Nanobody design against Immunity protein 70 from Microbacteriaceae

Target sequence: MPSFRVGPISYTVGRADFLGSFFDTITVRLEDGSRGSRYPILASFYTAGELSSATAAIARDELRDVVDALSAFLPTDVVWDADDSTRRPPWGDEIAPSILTLADYHVTADGRRLHEVLDTALDASVRVQRPLRIA

Starting nanobody, numbered sequentially along the chain: QVQLVESGGGSVQAGGSLRLSCAASGYYDSIDVMAWFRQAPGKGDERVAVINFKKGLSNYADSVKGRFTISQDNAKNTVYLQMNSLKPEDTALYYCASRDKDSVSPGDANWGQGTQVTVSS

Computed backbone of the complex, before any changes:
């Protein structure tokens, strides 16, 4: 199962298809299907599996804009596979009523909002000057 | 704490219009997103519309697109739901919710009490 890693620090994420859904949702809803056209640093992080500490601050700015933009979508607008729109989440498609927007849809295996976990990992990468990796 | 109070519900014949209001009080600075839900008799909650104040963007459930419009006033303490071309299927308790920035739990929200909308044939 993927995690975010900054040196010895590991941040719980979840399944690979769950993580992919977050980035596929960005691509489909915010980038008209052209990955990285609006958020190139986040797209590069996902596709390469790592991001240098030098660009982590830029990624944080991109992530902030992503969260603001996804907050104007219903959580039912989530995308599970940008290449197969019929793909459904493996745990079912019920969404708790207290999840108001798409920005809040992705919750990590340990119960935290994925975008907050990613922001925490990016901040750690900047502070300790180590790359952020998907492990 | 943010408190939400809905108003503007009532009875109307099919094809008619209503405008609902959701007034927020308390910690206004904690609200960046508001949403409208509805609960029809014997059914679960349906998400109807959402607005992001910071970006000025809104989105709708497919069942209401083109008929309903969510908006806010300049003071950003009241959100409206303009409902046009109403159908009997729109009969429901309509209530608003806001995102609570002060919560530490994912998906926490503030909820209003609701206002009843009844659309007769």
């Amino acid at each position: 199962m993927p995690s975010f890693r900054v040196g010895p620090i590991s941040y719980t994420v979840g399944r690979a298809d769950f993580l992919g859904s977050f980035f596929d949702t960005i691509t489909v809803r915010l980038e008209d299907g052209s990955r990285g056209s609006r958020y190139p640093i986040l797209a590069s992080f996902y596709t390469a599996g790592e991001l240098s500490s030098a660009t982590a601050a830029i990624a944080r700015d991109e992530l902030r804009d992503v969260v603001d933009a996804l907050s104007a979508f219903l959580p039912t607008d989530v995308v599970w596979d940008a290449d197969d729109s019929t793909r459904r989440p493996p745990w079912g498609d019920e969404i708790a009523p207290s999840i108001l927007t798409l920005a809040d849809y992705h919750v990590t295996a340990d119960g935290r909002r994925l975008h907050e976990v990613l922001d925490t990992a990016l901040d750690a990468s900047v502070r300790v000057q180590r790359p952020l990796r998907i492990a | 704490q943010v408190q939400l109070v809905e108003s503007g519900g009532g009875s109307v014949q099919a094809g008619g219009s209503l405008r609902l209001s959701c007034a927020a009080s308390g910690y206004y600075d904690s609200i960046d997103v508001m949403a409208w839900f509805r609960q029809a008799p014997g059914k679960g909650d349906e998400r109807v519309a959402v607005i992001n104040f910071k970006k000025g963007l809104s989105n709708y459930a497919d069942s209401v697109k083109g008929r309903f419009t969510i908006s806010q006033d300049n003071a950003k303490n009241t959100v409206y739901l303009q409902m046009n071309s109403l159908k009997p299927e729109d009969t429901a308790l309509y209530y608003c919710a806001s995102r609570d920035k002060d919560s530490v739990s994912p998906g926490d929200a503030n909820w209003g009490q609701g206002t009843q909308v009844t659309v007769s044939s």

All structures and binding outcomes here were computed, and none was measured in the lab.

1. The first candidate carried L57F in CDR2, where leucine rested against the target's A72. Per the model, binding moved downward relative to the starting design, which remained the parent. The complex could not be placed reliably, so poor accommodation of the larger ring was only a guess.

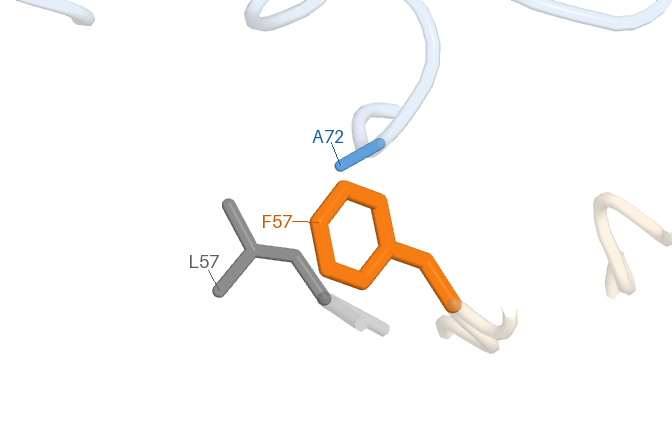
L57F near target A72, with the old side chain gray, the new one orange and target residues blue. The close-ups each come from a single predicted structure, whose polar contacts are dashed; some don't hold up in repeat predictions, and the text doesn't count them.

2. D32Y replaced a CDR1 aspartate that had no consistent contact with the target. The mutant was predicted to bind more avidly and became the parent. Tyrosine hydrogen-bonded to target D68 and leaned on S71, although binder L57 eased away from target A72. The longer side chain probably helped by reaching this helix, while also removing a negative charge near an acidic residue.

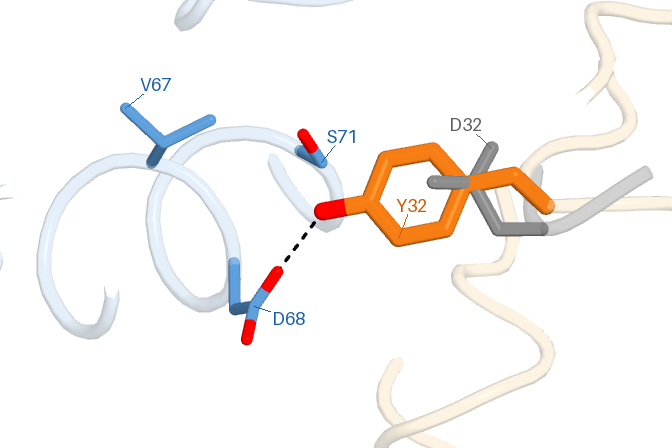
D32Y with target V67, D68 and S71.

3. K55R changed a CDR2 lysine that formed a salt bridge with target D65 and lay against D68. In the prediction, this binder performed about like the parent, so lysine stayed. Arginine bridged to D68 instead, apparently trading one acidic partner for another with no net benefit.

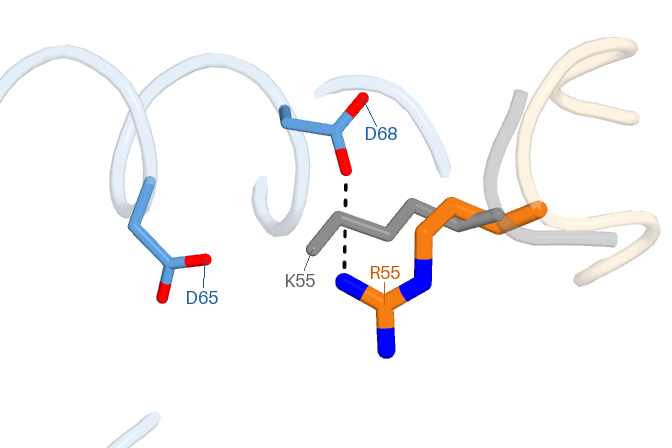
K55R with target D65 and D68.

4. V104T altered a CDR3 valine whose backbone hydrogen-bonded to target R113. The modelled variant engaged the target about as strongly as the parent did and was not kept. Threonine, similar in shape but more polar, only grazed R113, suggesting that the backbone bond was dispensable.

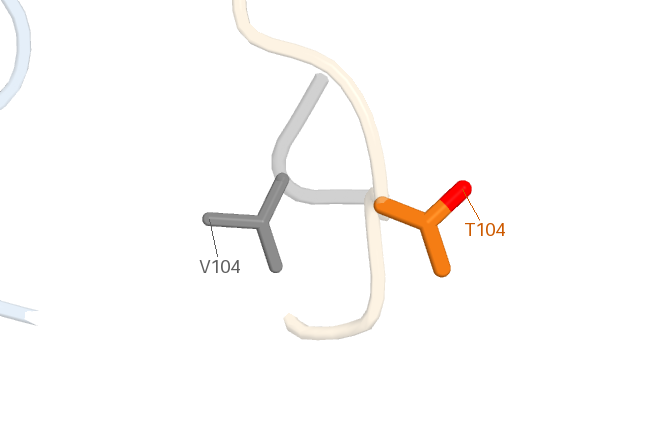
V104T, with the old binder overlaid on the new pose and no target residue near enough to draw.

5. V104D put a negative charge at the same position, again replacing the valine bonded to target R113. Computed binding moved neither up nor down appreciably, and the parent stood. Aspartate formed no salt bridge and hardly met R113, while binder W111 lost contact with target S98. Side-chain identity seemed to matter little here.

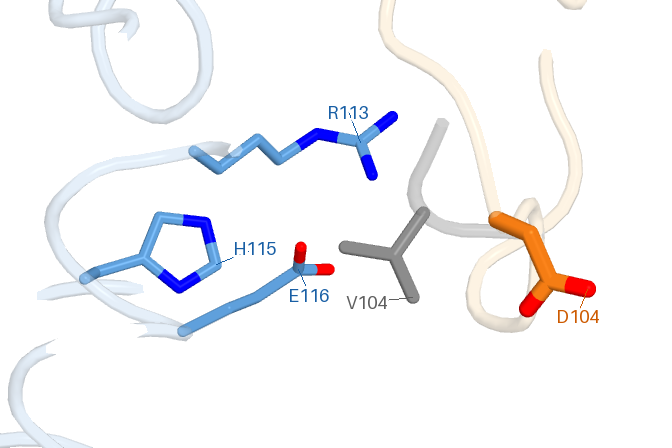
V104D with target R113, H115 and E116.

6. S105D changed the neighboring CDR3 serine, which also used its backbone to bond with target R113. The mutant was expected to bind much as the parent did and was set aside. Aspartate only brushed R113, and binder A109 lost contact with target L100. Again, an acid near this arginine did not produce a salt bridge.

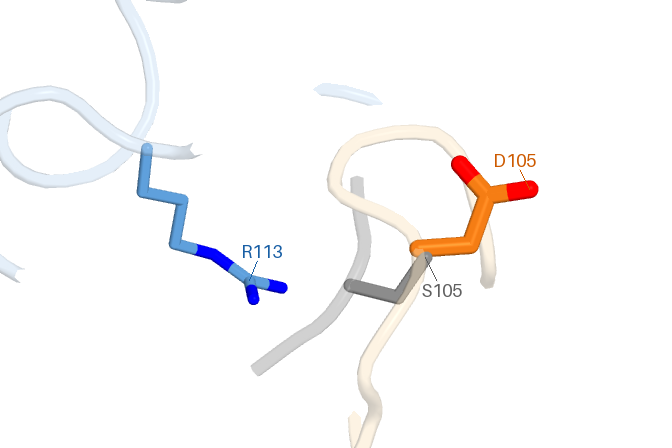
S105D with target R113.

7. N59H replaced a CDR2 asparagine that hydrogen-bonded to the backbone of target A72 and sat against F73. This candidate badly underperformed the parent in the prediction and was dropped. Histidine retained the F73 contact but bonded to target D77 instead of A72. The compact amide probably fitted that backbone in a way the ring could not, and the new bond was no substitute.

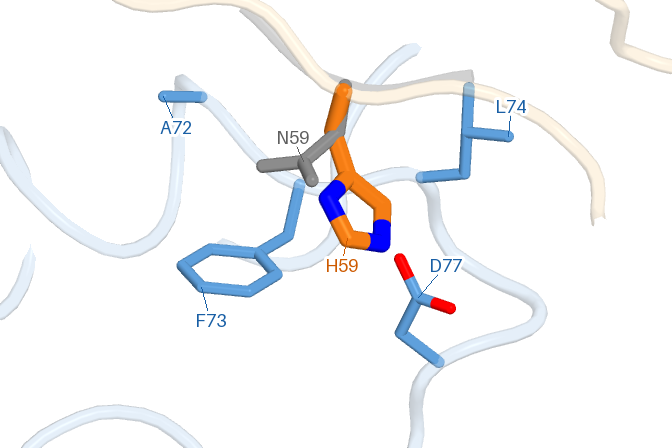
N59H with target A72, F73, L74 and D77.

8. This candidate combined L57F in CDR2 with S103P and S105G in CDR3. In the parent, L57 made slight contact with target A72, S103 skimmed target R113, and the S105 backbone bonded to R113. The modelled variant engaged the target far less strongly, had no dependable binding orientation and was discarded. L57F had been unfavorable alone, and proline and glycine may have reshaped the loop, but their shares of the loss could not be separated.

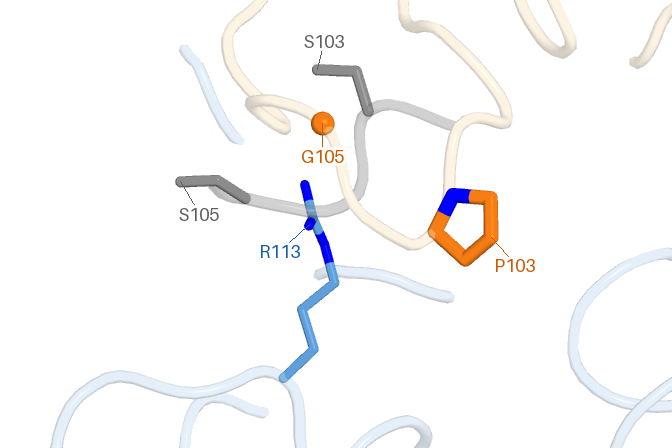
S103P and S105G near target R113, with the variant overlaid on the earlier design's pose.

9. Y32K replaced the CDR1 tyrosine that bonded to target D68 and leaned on S71. Predicted binding moved downward, so tyrosine stayed. Lysine only glanced off target V67, D68 and S71, though binder L57 regained its contact with target A72. A complementary charge apparently could not replace the ring's packing and the hydrogen bond.

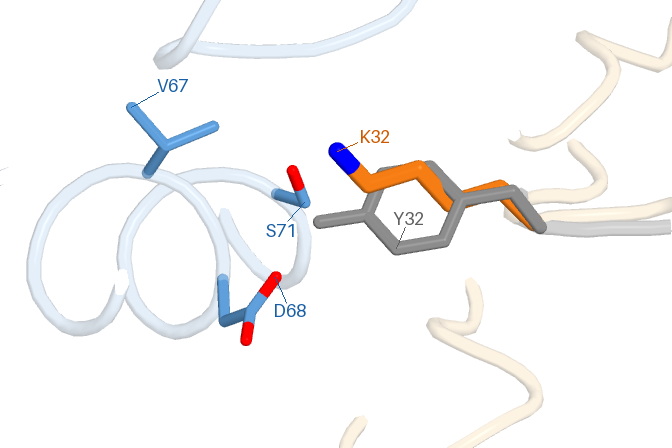
Y32K with target V67, D68 and S71.

10. A97G removed the methyl group with which the base of CDR3 touched target L100. The mutant was predicted to bind less avidly and was not retained. Glycine scarcely reached L100, and binder L57 settling back onto target A72 did not compensate. The loss of a small hydrophobic contact, perhaps with added backbone flexibility, was the likely cost.

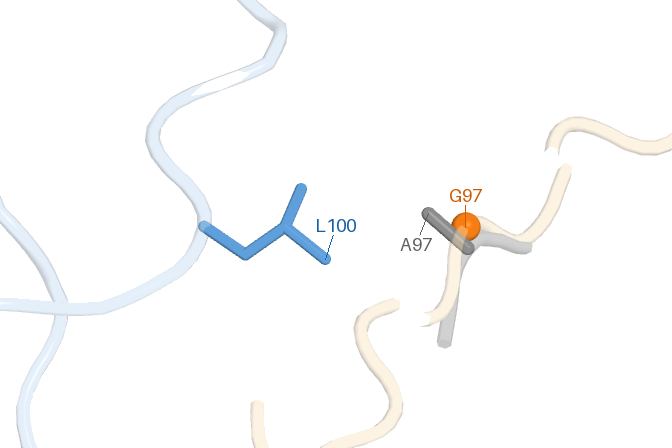
A97G with target L100.

11. V33L, N52V and V104R changed all three CDRs together. V33 had rested on target T101, N52 had bonded to the backbone of target D68 while contacting S71 and A72, and the V104 backbone had bonded to target R113. In the model, this binder fell far short of the parent and was rejected. Its placement was too uncertain to reveal whether a bulkier residue at 33, branching at 52 or a positive charge near R113 was responsible.

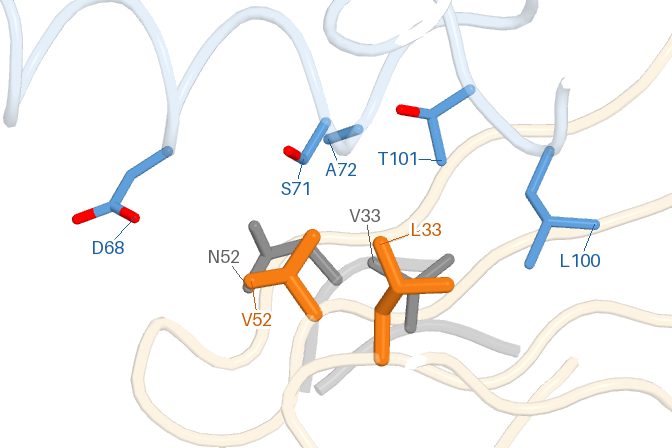
N52V and V33L with target D68, S71, A72, L100 and T101.

12. S105N swapped the CDR3 serine, backbone-bonded to target R113, for asparagine. The variant was computed to engage the target about as strongly as the parent, which was kept. The backbone bond survived. Together with S105D, this suggested that small polar side chains were largely interchangeable here.

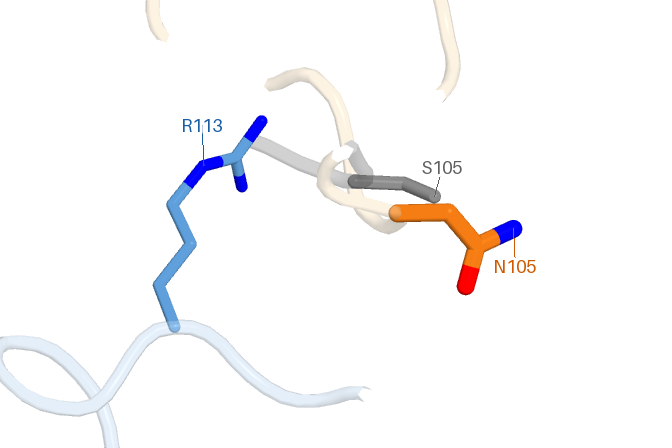
S105N with target R113.

13. Y32N put a short amide in place of the tyrosine contacting target D68 and S71. Per the model, binding declined, and the parent was unchanged. Asparagine found no lasting partner. Binder L57 recovered target A72, but binder N59 and P106 lost their packing against target F73 and R113, respectively. Like the original aspartate, asparagine was probably too short to do tyrosine's job.

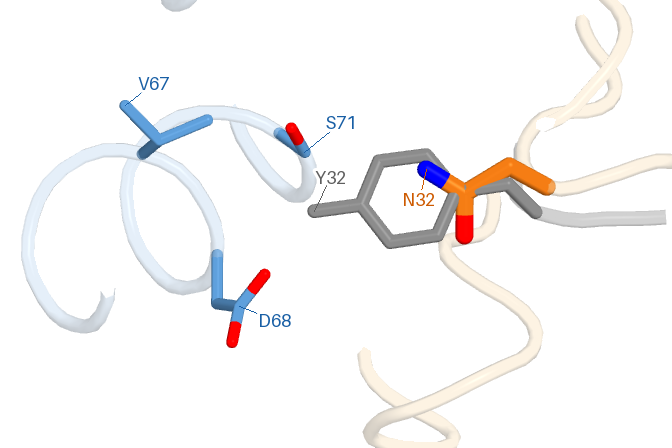
Y32N with target V67, D68 and S71.

14. L57V in CDR2 came with S98T and R99N in CDR3. Binder L57 and S98 had only lightly touched target A72 and L100, respectively, while binder R99 formed a salt bridge with target D104 and sat near the like-charged R113. The mutant was expected to bind far less avidly and was dropped. No trustworthy complex emerged. Losing the salt bridge was a plausible cause, but R99N was never tested alone.

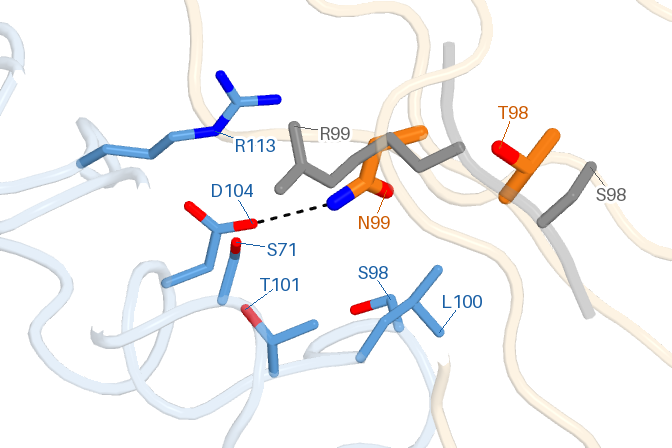
R99N and S98T with target S71, S98, L100, T101, D104 and R113.

15. Y32R, L57I and S105F replaced the tyrosine on target D68 and S71, the leucine grazing target A72, and the serine bonded to target R113. This binder greatly underperformed the parent in the prediction and was not carried forward. Its position on the target was unresolved. Losing tyrosine fitted the other results at 32, though either accompanying change could have contributed.

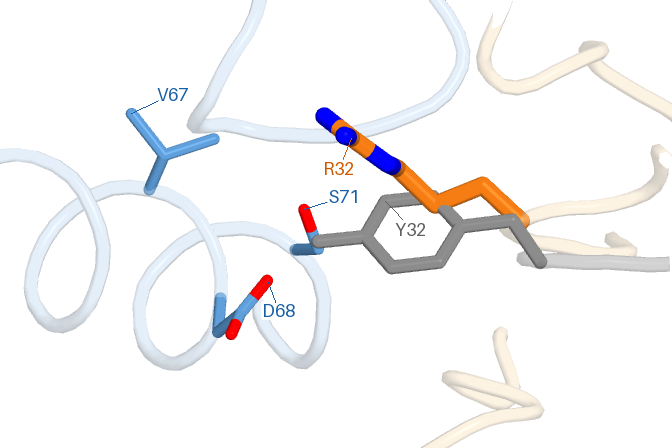
Y32R with target V67, D68 and S71.

16. The next candidate combined N52G in CDR2 with V104T and P106V in CDR3. N52 had bonded to the target's D68 backbone and contacted S71 and A72, V104 had bonded to target R113, and P106 had lain against target V107 and R113. The modelled variant engaged the target more strongly and became the parent. G52 barely met the helix, T104 had no stable contact, and V106 kept only target V107. Elsewhere, binder N59 gained a backbone-to-backbone bond with target A72, and binder K55 came near the like-charged target R38. CDR2 may have settled more snugly, or CDR3 may have relaxed without proline. V104T had been neutral alone, but no single change could be credited.

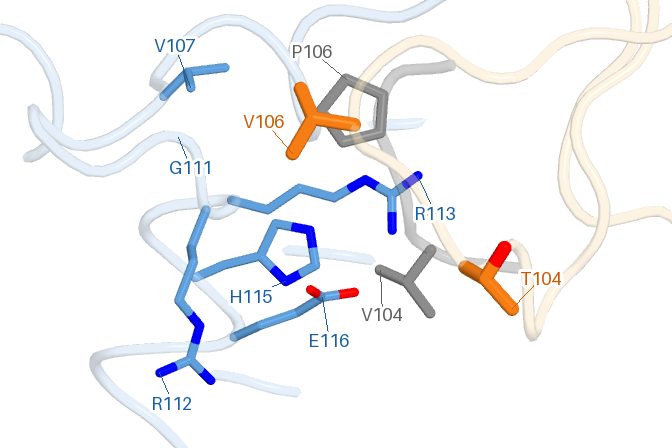
P106V and V104T with target V107, G111, R112, R113, H115 and E116.

17. K54A shortened a CDR2 lysine that lay against target D68 but no longer formed the salt bridge seen in the starting design. Predicted binding moved upward, and the change was kept. Alanine preserved the D68 contact. Binder Y32 gained a bond to the target's D68 backbone, V33 reached target S71, and W111 reached target L100. Removing a long, flexible side chain probably let the surrounding surfaces fit more closely.

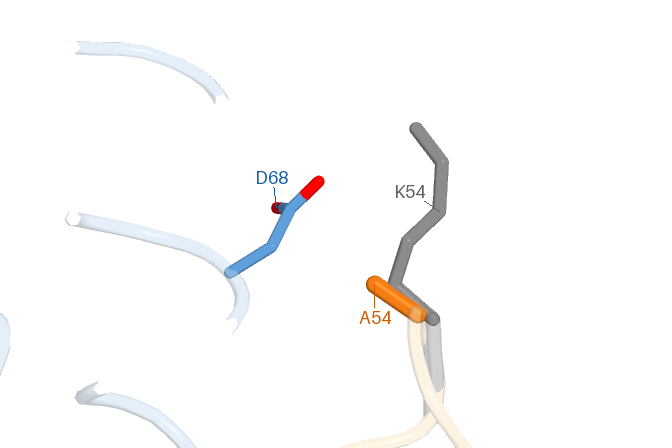
K54A with target D68.

That candidate was the best overall, carrying D32Y, N52G, K54A, V104T and P106V. Its interface was modelled with confidence, and its predicted binding was far better than that of the starting design.

Final sequence: QVQLVESGGGSVQAGGSLRLSCAASGYYDSIYVMAWFRQAPGKGDERVAVIGFAKGLSNYADSVKGRFTISQDNAKNTVYLQMNSLKPEDTALYYCASRDKDSTSVGDANWGQGTQVTVSS

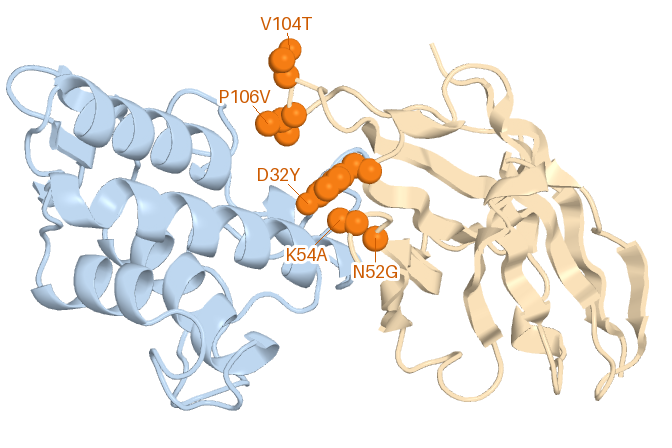
The final complex, with the target pale blue, the binder pale orange and side chains that differ from the start as orange spheres.

Along the target's D65 to A72 helix, the predictions favored tyrosine at binder position 32, supplying both packing and hydrogen bonds, and asparagine at 59 to bond with the target's A72 backbone. Lysine or arginine served at 55. Alanine suited 54, and glycine fitted at 52, though it was only tested alongside other changes.

The target's P97 to T101 stretch was met by hydrophobic binder residues: V33, F37, W111 and A97, whose methyl group was worth keeping. Binder V50 covered target A72 to L74, R47 bonded to the backbone of target I95, A96 and I99, and R99 paired with target D104. Of these, only A97 was varied alone, so the others' roles rested on modelled contacts. Near target R113, binder positions 104 and 105 tolerated small polar residues but gained nothing from acids, while valine at 106 contacted target I99 and V107.

The predictions argued against short polar residues or lysine at 32, phenylalanine at 57, histidine at 59 and glycine at 97. Overall, they favored close packing and bonds to the target's backbone over added charges.